Student: An arginine sits beside a glutamate on one helix of our target, a DUF7768 domain-containing protein, at the edge of a hydrophobic patch.

The target sequence is: MPKRKNYRTMVYICSPFLGDEAGNIEKAKYYCRVAVDRGFMPVASHLLYPQFMDDLTEREVAMQMALVLMGKCEEVWVIGKTISAGMAIEIEQAEYWHKRIRYFDEQMKELIDD

The starting 63-residue minibinder is: MSFEDLSKENQIRFKEALDDLFGINIMFINPEIIGIKMPKKYFVEFAKRVIENLQEIIKEVEQ

Co-folded model of the target and the binder:
């Protein structure tokens, strides 16, 4: 099927949440802003679900829903050098699905090393 | 003693340890939940990180 004229590639933003939640949210907002500026459609489950779900007692369900959202994305963008366990789950699932995974530093510079 | 008595840095460390233990639960203990088996590299990385984070918290609590 042809892509719609105003189509944006959906990209899943894979970055830390639990720990320094306030700082991690501000960083994720920045990553999403950059993705929009570059013509992508960012999807950030850790900006959505914490607004109405408990980070600890509902984490399993939130992770399952996040993986559903990631499955709808064409690309997965992993930001930062430290991989949280939540990020590792997403990366492993993305590899299993053969998703395109791109790695960035926290300044959103893509890390290309073959 | 309560969680809020910890320094901000150690509150963060504890939550990061909880995140690492969640990853071990989902991929190692209960892999049927998402169907992902835990790579050795992640088990070692997460387990070491939990130990390091808890050790820092213990230093504060012992003071």
């Amino acid at each position: 099927m042809p892509k719609r004229k105003n189509y944006r590639t959906m990209v899943y933003i894979c970055s830390p949440f639990l720990g320094d939640e306030a700082g991690n949210i501000e960083k994720a907002k920045y990553y999403c802003r950059v993705a929009v500026d570059r013509g992508f459609m960012p999807v950030a489950s850790h900006l959505l679900y914490p607004q109405f779900m408990d980070d600890l007692t509902e984490r399993e369900v939130a992770m399952q829903m996040a993986l559903v959202l990631m499955g709808k994305c064409e690309e997965v963008w992993v930001i930062g050098k430290t991989i949280s366990a939540g990020m590792a789950i997403e990366i492993e699932q993305a590899e299993y699905w053969h998703k395109r995974i791109r790695y960035f530093d926290e300044q959103m510079k893509e890390l290309i090393d073959d | 003693m309560s969680f809020e008595d910890l320094s901000k840095e150690n509150q963060i460390r504890f939550k990061e340890a909880l995140d690492d233990l969640f990853g071990i639960n989902i991929m190692f203990i209960n892999p049927e939940i998402i169907g992902i088996k835990m790579p050795k590299k992640y088990f070692v990385e997460f387990a070491k990180r939990v130990i390091e984070n808890l050790q820092e918290i213990i230093k504060e609590v012992e003071q």

How do they meet?

Tutor: That arginine, target Arg59, forms a salt bridge with binder Asp19. The binder's first helix and following loop cover the patch around target Met63 and Ile89, while its second helix lies against target Ala85, Ala88 and Glu92. All structures and binding effects here are computed estimates, untested by experiment.

Student: Is the interaction likely to be reinforced by mutating binder Ile34 to Ser?

Tutor: No, it is likely left as is. This loop isoleucine rests on target Met63 and Leu67, whereas serine makes no lasting contact, so that packing seems dispensable here. The starting design remains the parent, the design each candidate is built on.

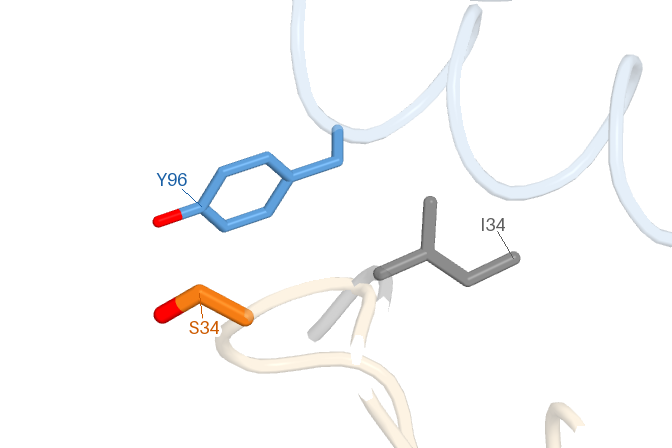
Ile34 to Ser near target Tyr96, with the old binder overlaid on the new pose, the old side chain gray, the new orange and target residues blue. In every panel, a dashed line is a polar contact in that particular model; only those that persist from model to model count as bonds in the text.

Student: How does binder Gly23 to Ile compare with the parent?

Tutor: It probably underperforms. Gly23, in the first helix, just grazes target Ala85 and Ile89. The candidate has no reliable placement, but a branched side chain may crowd this close approach.

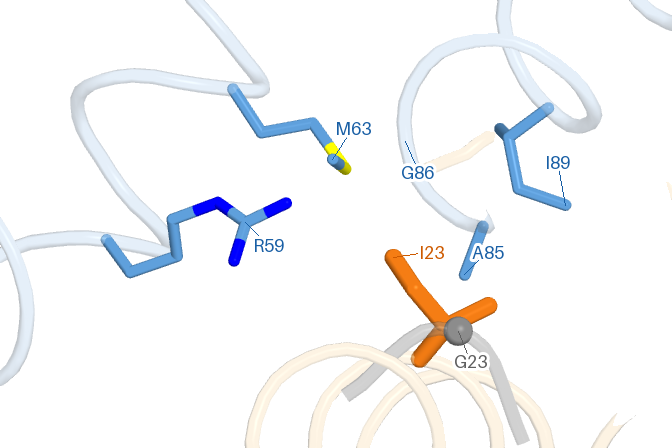
Gly23 to Ile, with target Met63, Ala85 and Ile89.

Student: Is binder Tyr42 to Gln positive, negative or null for affinity?

Tutor: Negative, most likely. The second-helix tyrosine lies against target Ala88 and Glu92. With glutamine the binding arrangement is uncertain, perhaps because the ring's broad packing surface is gone.

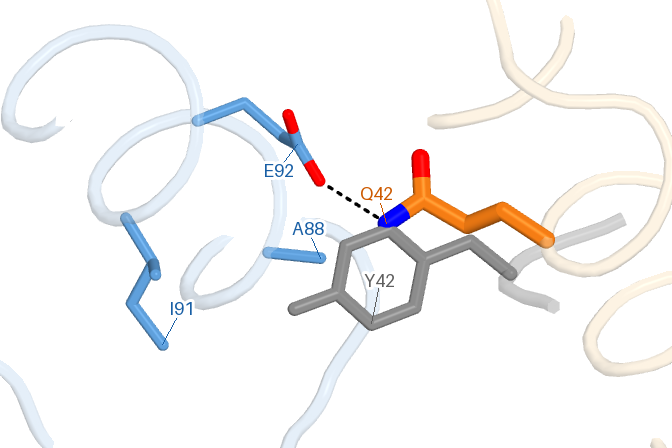
Tyr42 to Gln, with target Ala88, Ile91 and Glu92.

Student: Hypothetically, would binder Met27 to Tyr make binding worse or better?

Tutor: Worse, by prediction. Met27 reaches from the first helix to target Ile89. A rigid ring may fit less easily than flexible methionine, though the candidate's contacts are unresolved.

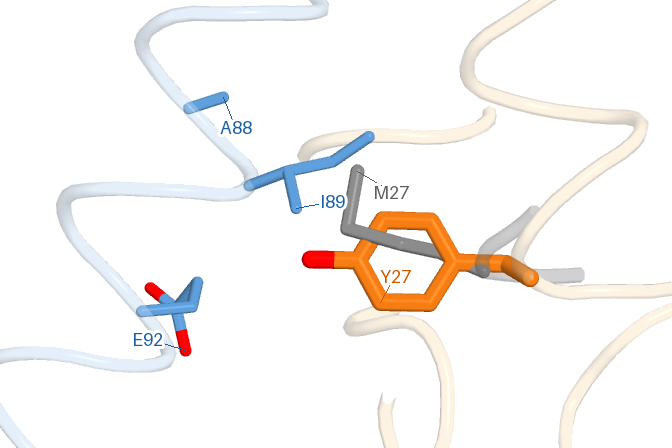
Met27 to Tyr, with target Ala88, Ile89 and Glu92.

Student: Are binder Lys15 to Gln, Leu18 to Val, Tyr42 to Phe and Phe46 to Val together likely to reinforce the interaction?

Tutor: No, they likely undermine it severely. They remove the charge that pairs with target Glu21, shrink the side chain covering target Ala85 and Ala88, and trim two others. No dependable complex emerges, and no single mutation can be blamed.

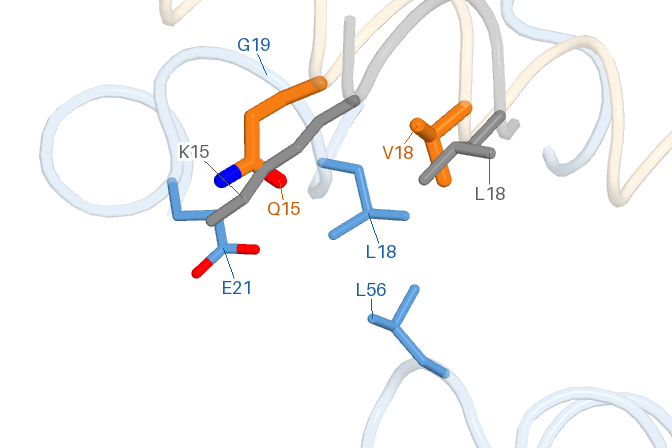
Binder Lys15 to Gln and Leu18 to Val, with target Leu18, Gly19, Glu21 and Leu56.

Student: Evaluate binder Phe22 to Trp against the parent.

Tutor: It probably outperforms the parent, and replaces it. This first-helix position keeps target Arg59, Met63 and Ile89, trading Glu60 for Ala85. The larger indole plausibly fills the patch more fully. Binder Tyr42 also gains target Ile83, although binder Lys15 loses some packing and Asp19 loses its hydrogen bond to the target's Gly86 backbone.

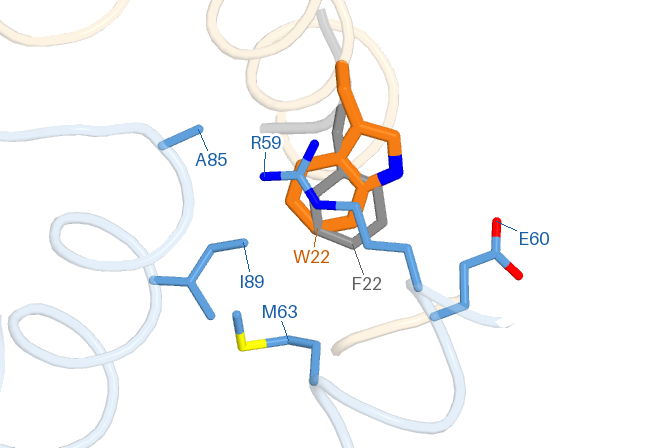
Phe22 to Trp, with target Arg59, Met63, Ala85 and Ile89.

Student: How would you rate binder Ile33 to Val for affinity?

Tutor: Null, most likely, so Ile33 stays. Either loop residue touches target Glu60 and hydrogen-bonds to target Gln64. That bond uses the binder's backbone, which may explain why shortening the side chain matters little.

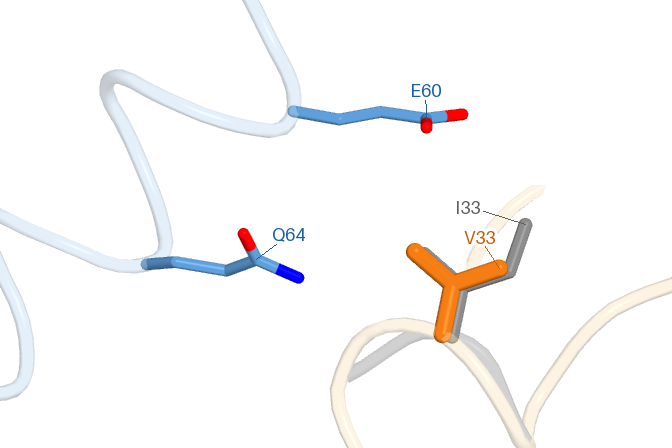
Ile33 to Val, with target Glu60 and Gln64.

Student: Would binder Trp22 to Leu make binding worse or better?

Tutor: Far worse, the prediction says. Leucine keeps target Arg59 but loses Met63, Ala85 and Ile89, so it appears too small to span the patch. Added packing by binder Lys15 and Leu18 does not compensate.

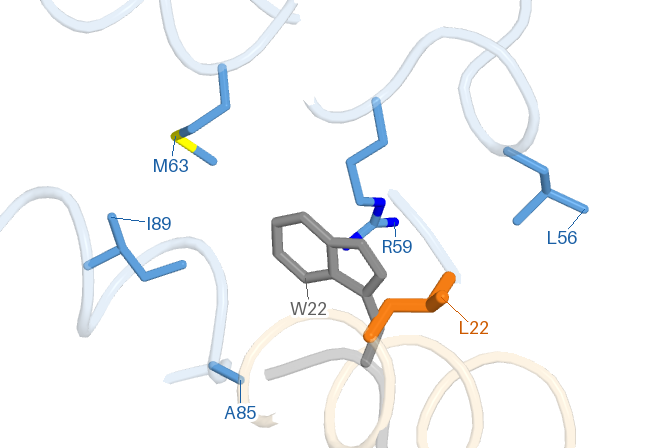
Trp22 to Leu, with target Arg59, Met63, Ala85 and Ile89.

Student: Is the interaction likely to be reinforced by binder Glu16 to Asp, Pro39 to Ile, Phe46 to Ala and Arg49 to His?

Tutor: No, it is likely much weakened. In the parent, the loop's Pro39 meets target Glu92, Phe46 covers target Ser84 and Ala85, and Arg49 hydrogen-bonds to the target's Ile83 backbone. Disturbing these supports together may be why the candidate cannot be placed with confidence.

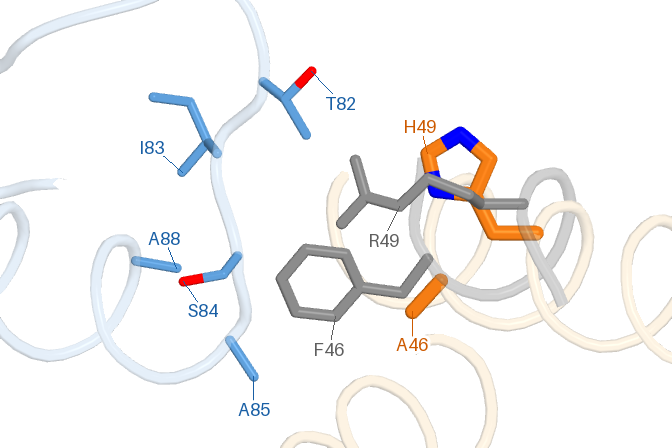
Phe46 to Ala and Arg49 to His, with target Ile83, Ser84 and Ala85.

Student: How do binder Asn30 to Arg and Ile36 to Val compare with the parent?

Tutor: The pair probably outperforms it, and both loop mutations are carried forward. Position 30 has no stable target contact either way, while Val36 keeps target Ile89 and Glu92 and loses Gln93. These contacts do not explain the gain.

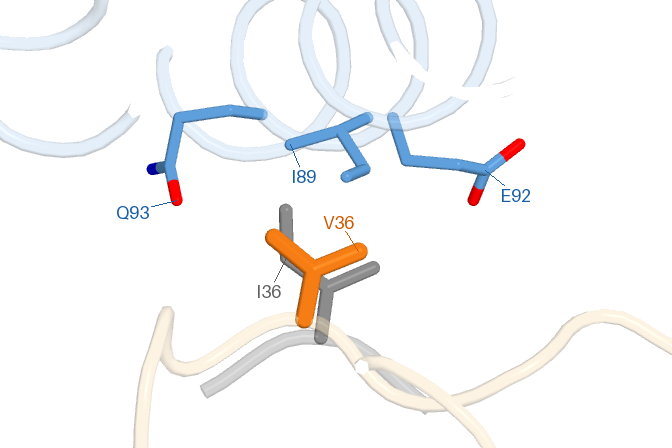
Ile36 to Val, with target Ile89, Glu92 and Gln93.

Student: Rate binder Glu16 to Val, Ile26 to His, Ile57 to Val and Ile58 to Leu for affinity.

Tutor: Positive, most likely, and this candidate becomes the parent. His26, in the first helix, keeps isoleucine's packing against target Glu60 and adds a hydrogen bond to it, while binder Met27 gains target Ala88. Position 16 only brushes the target, and 57 and 58 make no steady contact. A donor beside a carboxylate is a plausible explanation, but the credit belongs to the group.

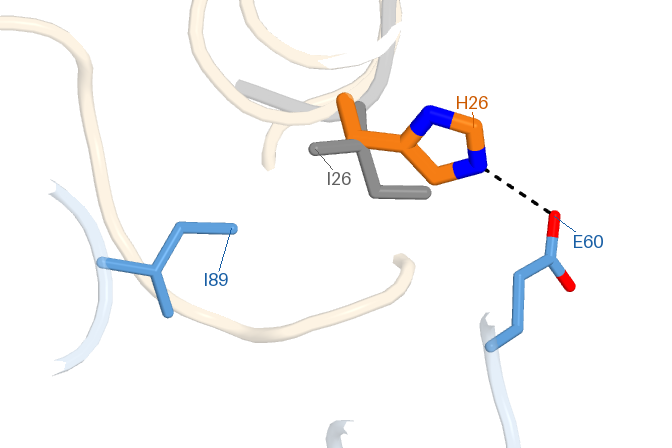
Ile26 to His, with target Glu60 and Ile89.

Student: Hypothetically, would reverting binder Trp22 to Phe now make binding worse or better?

Tutor: Far worse, as modelled. Phenylalanine touches the same target residues as tryptophan does in this parent: Arg59, Glu60, Met63 and Ile89. However, binder His26 loses its hydrogen bond, Met27 loses target Ala88, and Val36 loses target Ile89. The larger ring may help seat its neighbours.

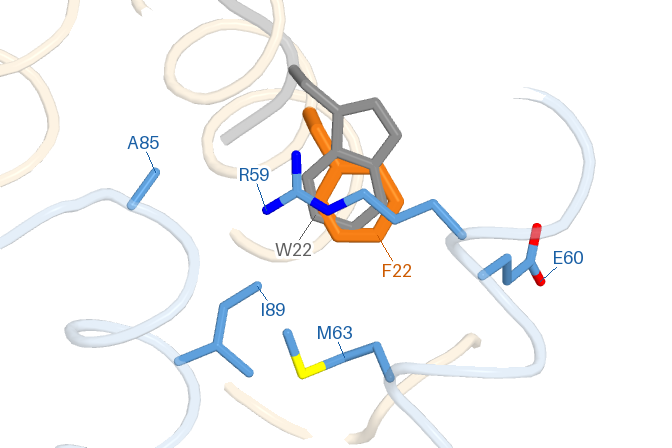
Trp22 to Phe, with target Arg59, Glu60, Met63 and Ile89.

Student: Is binder Ile12 to Lys likely to reinforce the interaction?

Tutor: No, it likely undermines it. Both residues reach from the first helix to the target loop at Gly19 and Asp20, and lysine even adds a salt bridge to Asp20. The contacts don't explain the loss; perhaps an exposed ion pair is worth less than isoleucine's nonpolar bulk.

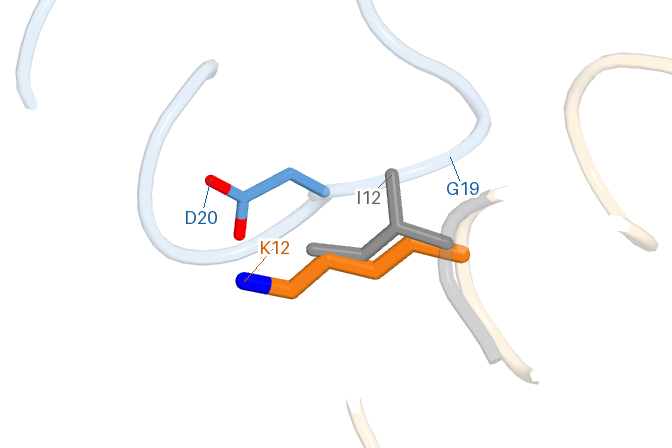
Ile12 to Lys, with target Gly19 and Asp20.

Student: Evaluate binder Lys15 to Ile, Trp22 to Phe, Ile33 to Phe and Tyr42 to Met.

Tutor: This candidate probably falls far below the parent. Its placement is unclear, but it gives up the charge facing target Glu21 and the ring against target Ile83, Ala88 and Glu92. Trp22 to Phe is costly even alone, so the others' share is unknown.

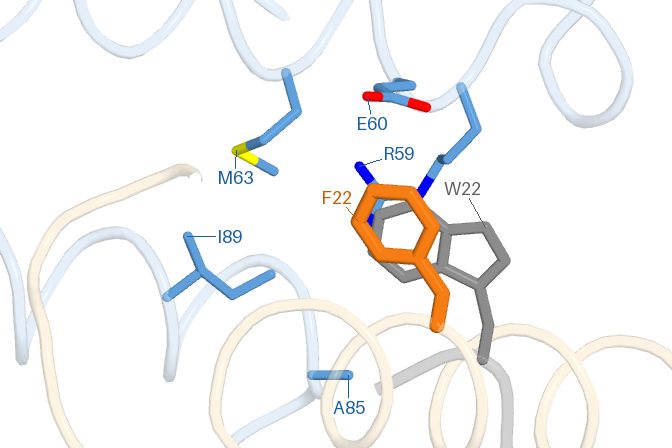
Trp22 to Phe, with target Arg59, Met63, Ala85 and Ile89.

Student: Are binder Asp19 to Asn and His26 to Lys positive, negative or null for affinity?

Tutor: Negative, most likely. Asn19 reduces the salt bridge with target Arg59 to a hydrogen bond and loses the bond to the target's Ala85 backbone. Lys26 forms a salt bridge with target Glu60. The losses at 19 may outweigh that gain, though neither mutation is isolated.

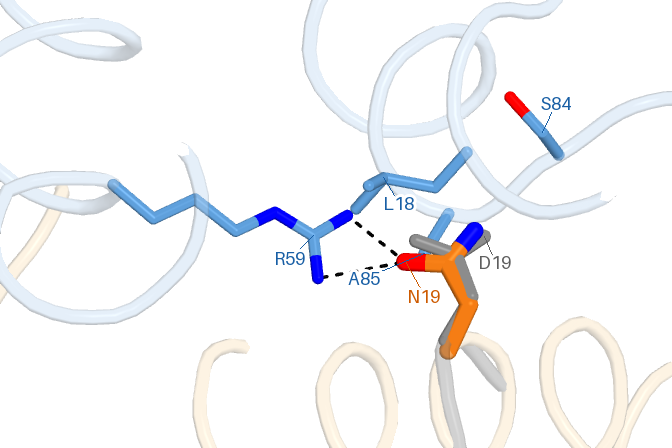
Asp19 to Asn, with target Leu18, Arg59 and Ala85.

Student: Would binder Val16 to Glu, Ile34 to Val, Val44 to Ile and Arg49 to Asn make binding worse or better?

Tutor: Far worse is the expectation. Asn49 loses arginine's hydrogen bond to the target's Ile83 backbone, presumably for lack of reach, and Val34 shifts from target Glu60 and Met63 to Ile89. Position 16 still skims the target and 44 has no steady contact, but any of these mutations could contribute.

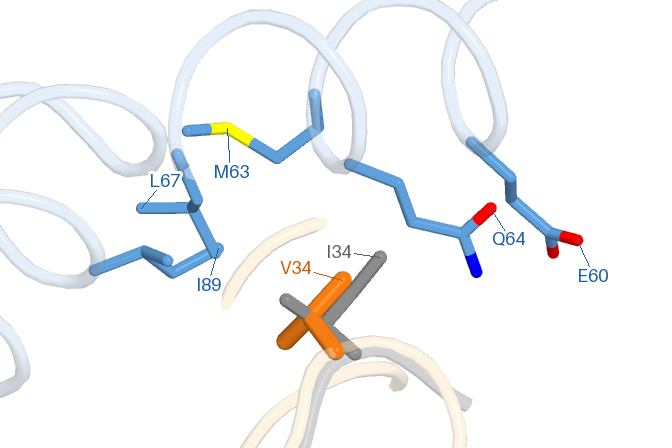
Ile34 to Val, with target Glu60, Met63 and Ile89.

Student: Which design comes out best overall?

Tutor: The current parent, predicted to bind far better than the start, with a confidently modelled interface. It carries Glu16 to Val, Phe22 to Trp, Ile26 to His, Asn30 to Arg, Ile36 to Val, Ile57 to Val and Ile58 to Leu.

Its sequence is: MSFEDLSKENQIRFKVALDDLWGINHMFIRPEIIGVKMPKKYFVEFAKRVIENLQEVLKEVEQ

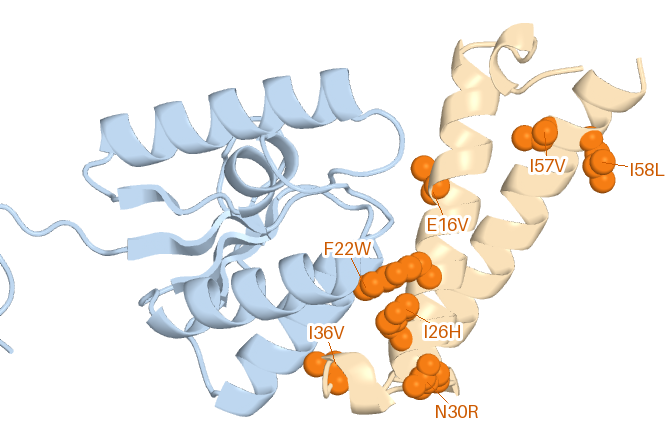
The whole final complex, with the target pale blue, the binder pale orange and side chains that differ from the start as orange spheres.

Student: What does this target want from a binder?

Tutor: The predictions most clearly favor tryptophan at binder position 22, spanning target Arg59, Met63 and Ile89. Around it, they prefer tiny Gly23, flexible Met27, aromatic Tyr42 and nonpolar Ile12 to the alternatives tried.

Less directly, grouped mutations support acidic Asp19 against target Arg59, basic Lys15 against target Glu21, hydrogen-bonding His26 beside target Glu60, bulky Phe46 over target Ala85, and long Arg49 reaching the target's Ile83 backbone.

The binder's loop appears more forgiving, tolerating valine at 33 or serine at 34. The predictions argue against shrinking residue 22, crowding 23 or 27, removing the second helix's interface rings, or assuming that an extra salt bridge means tighter binding.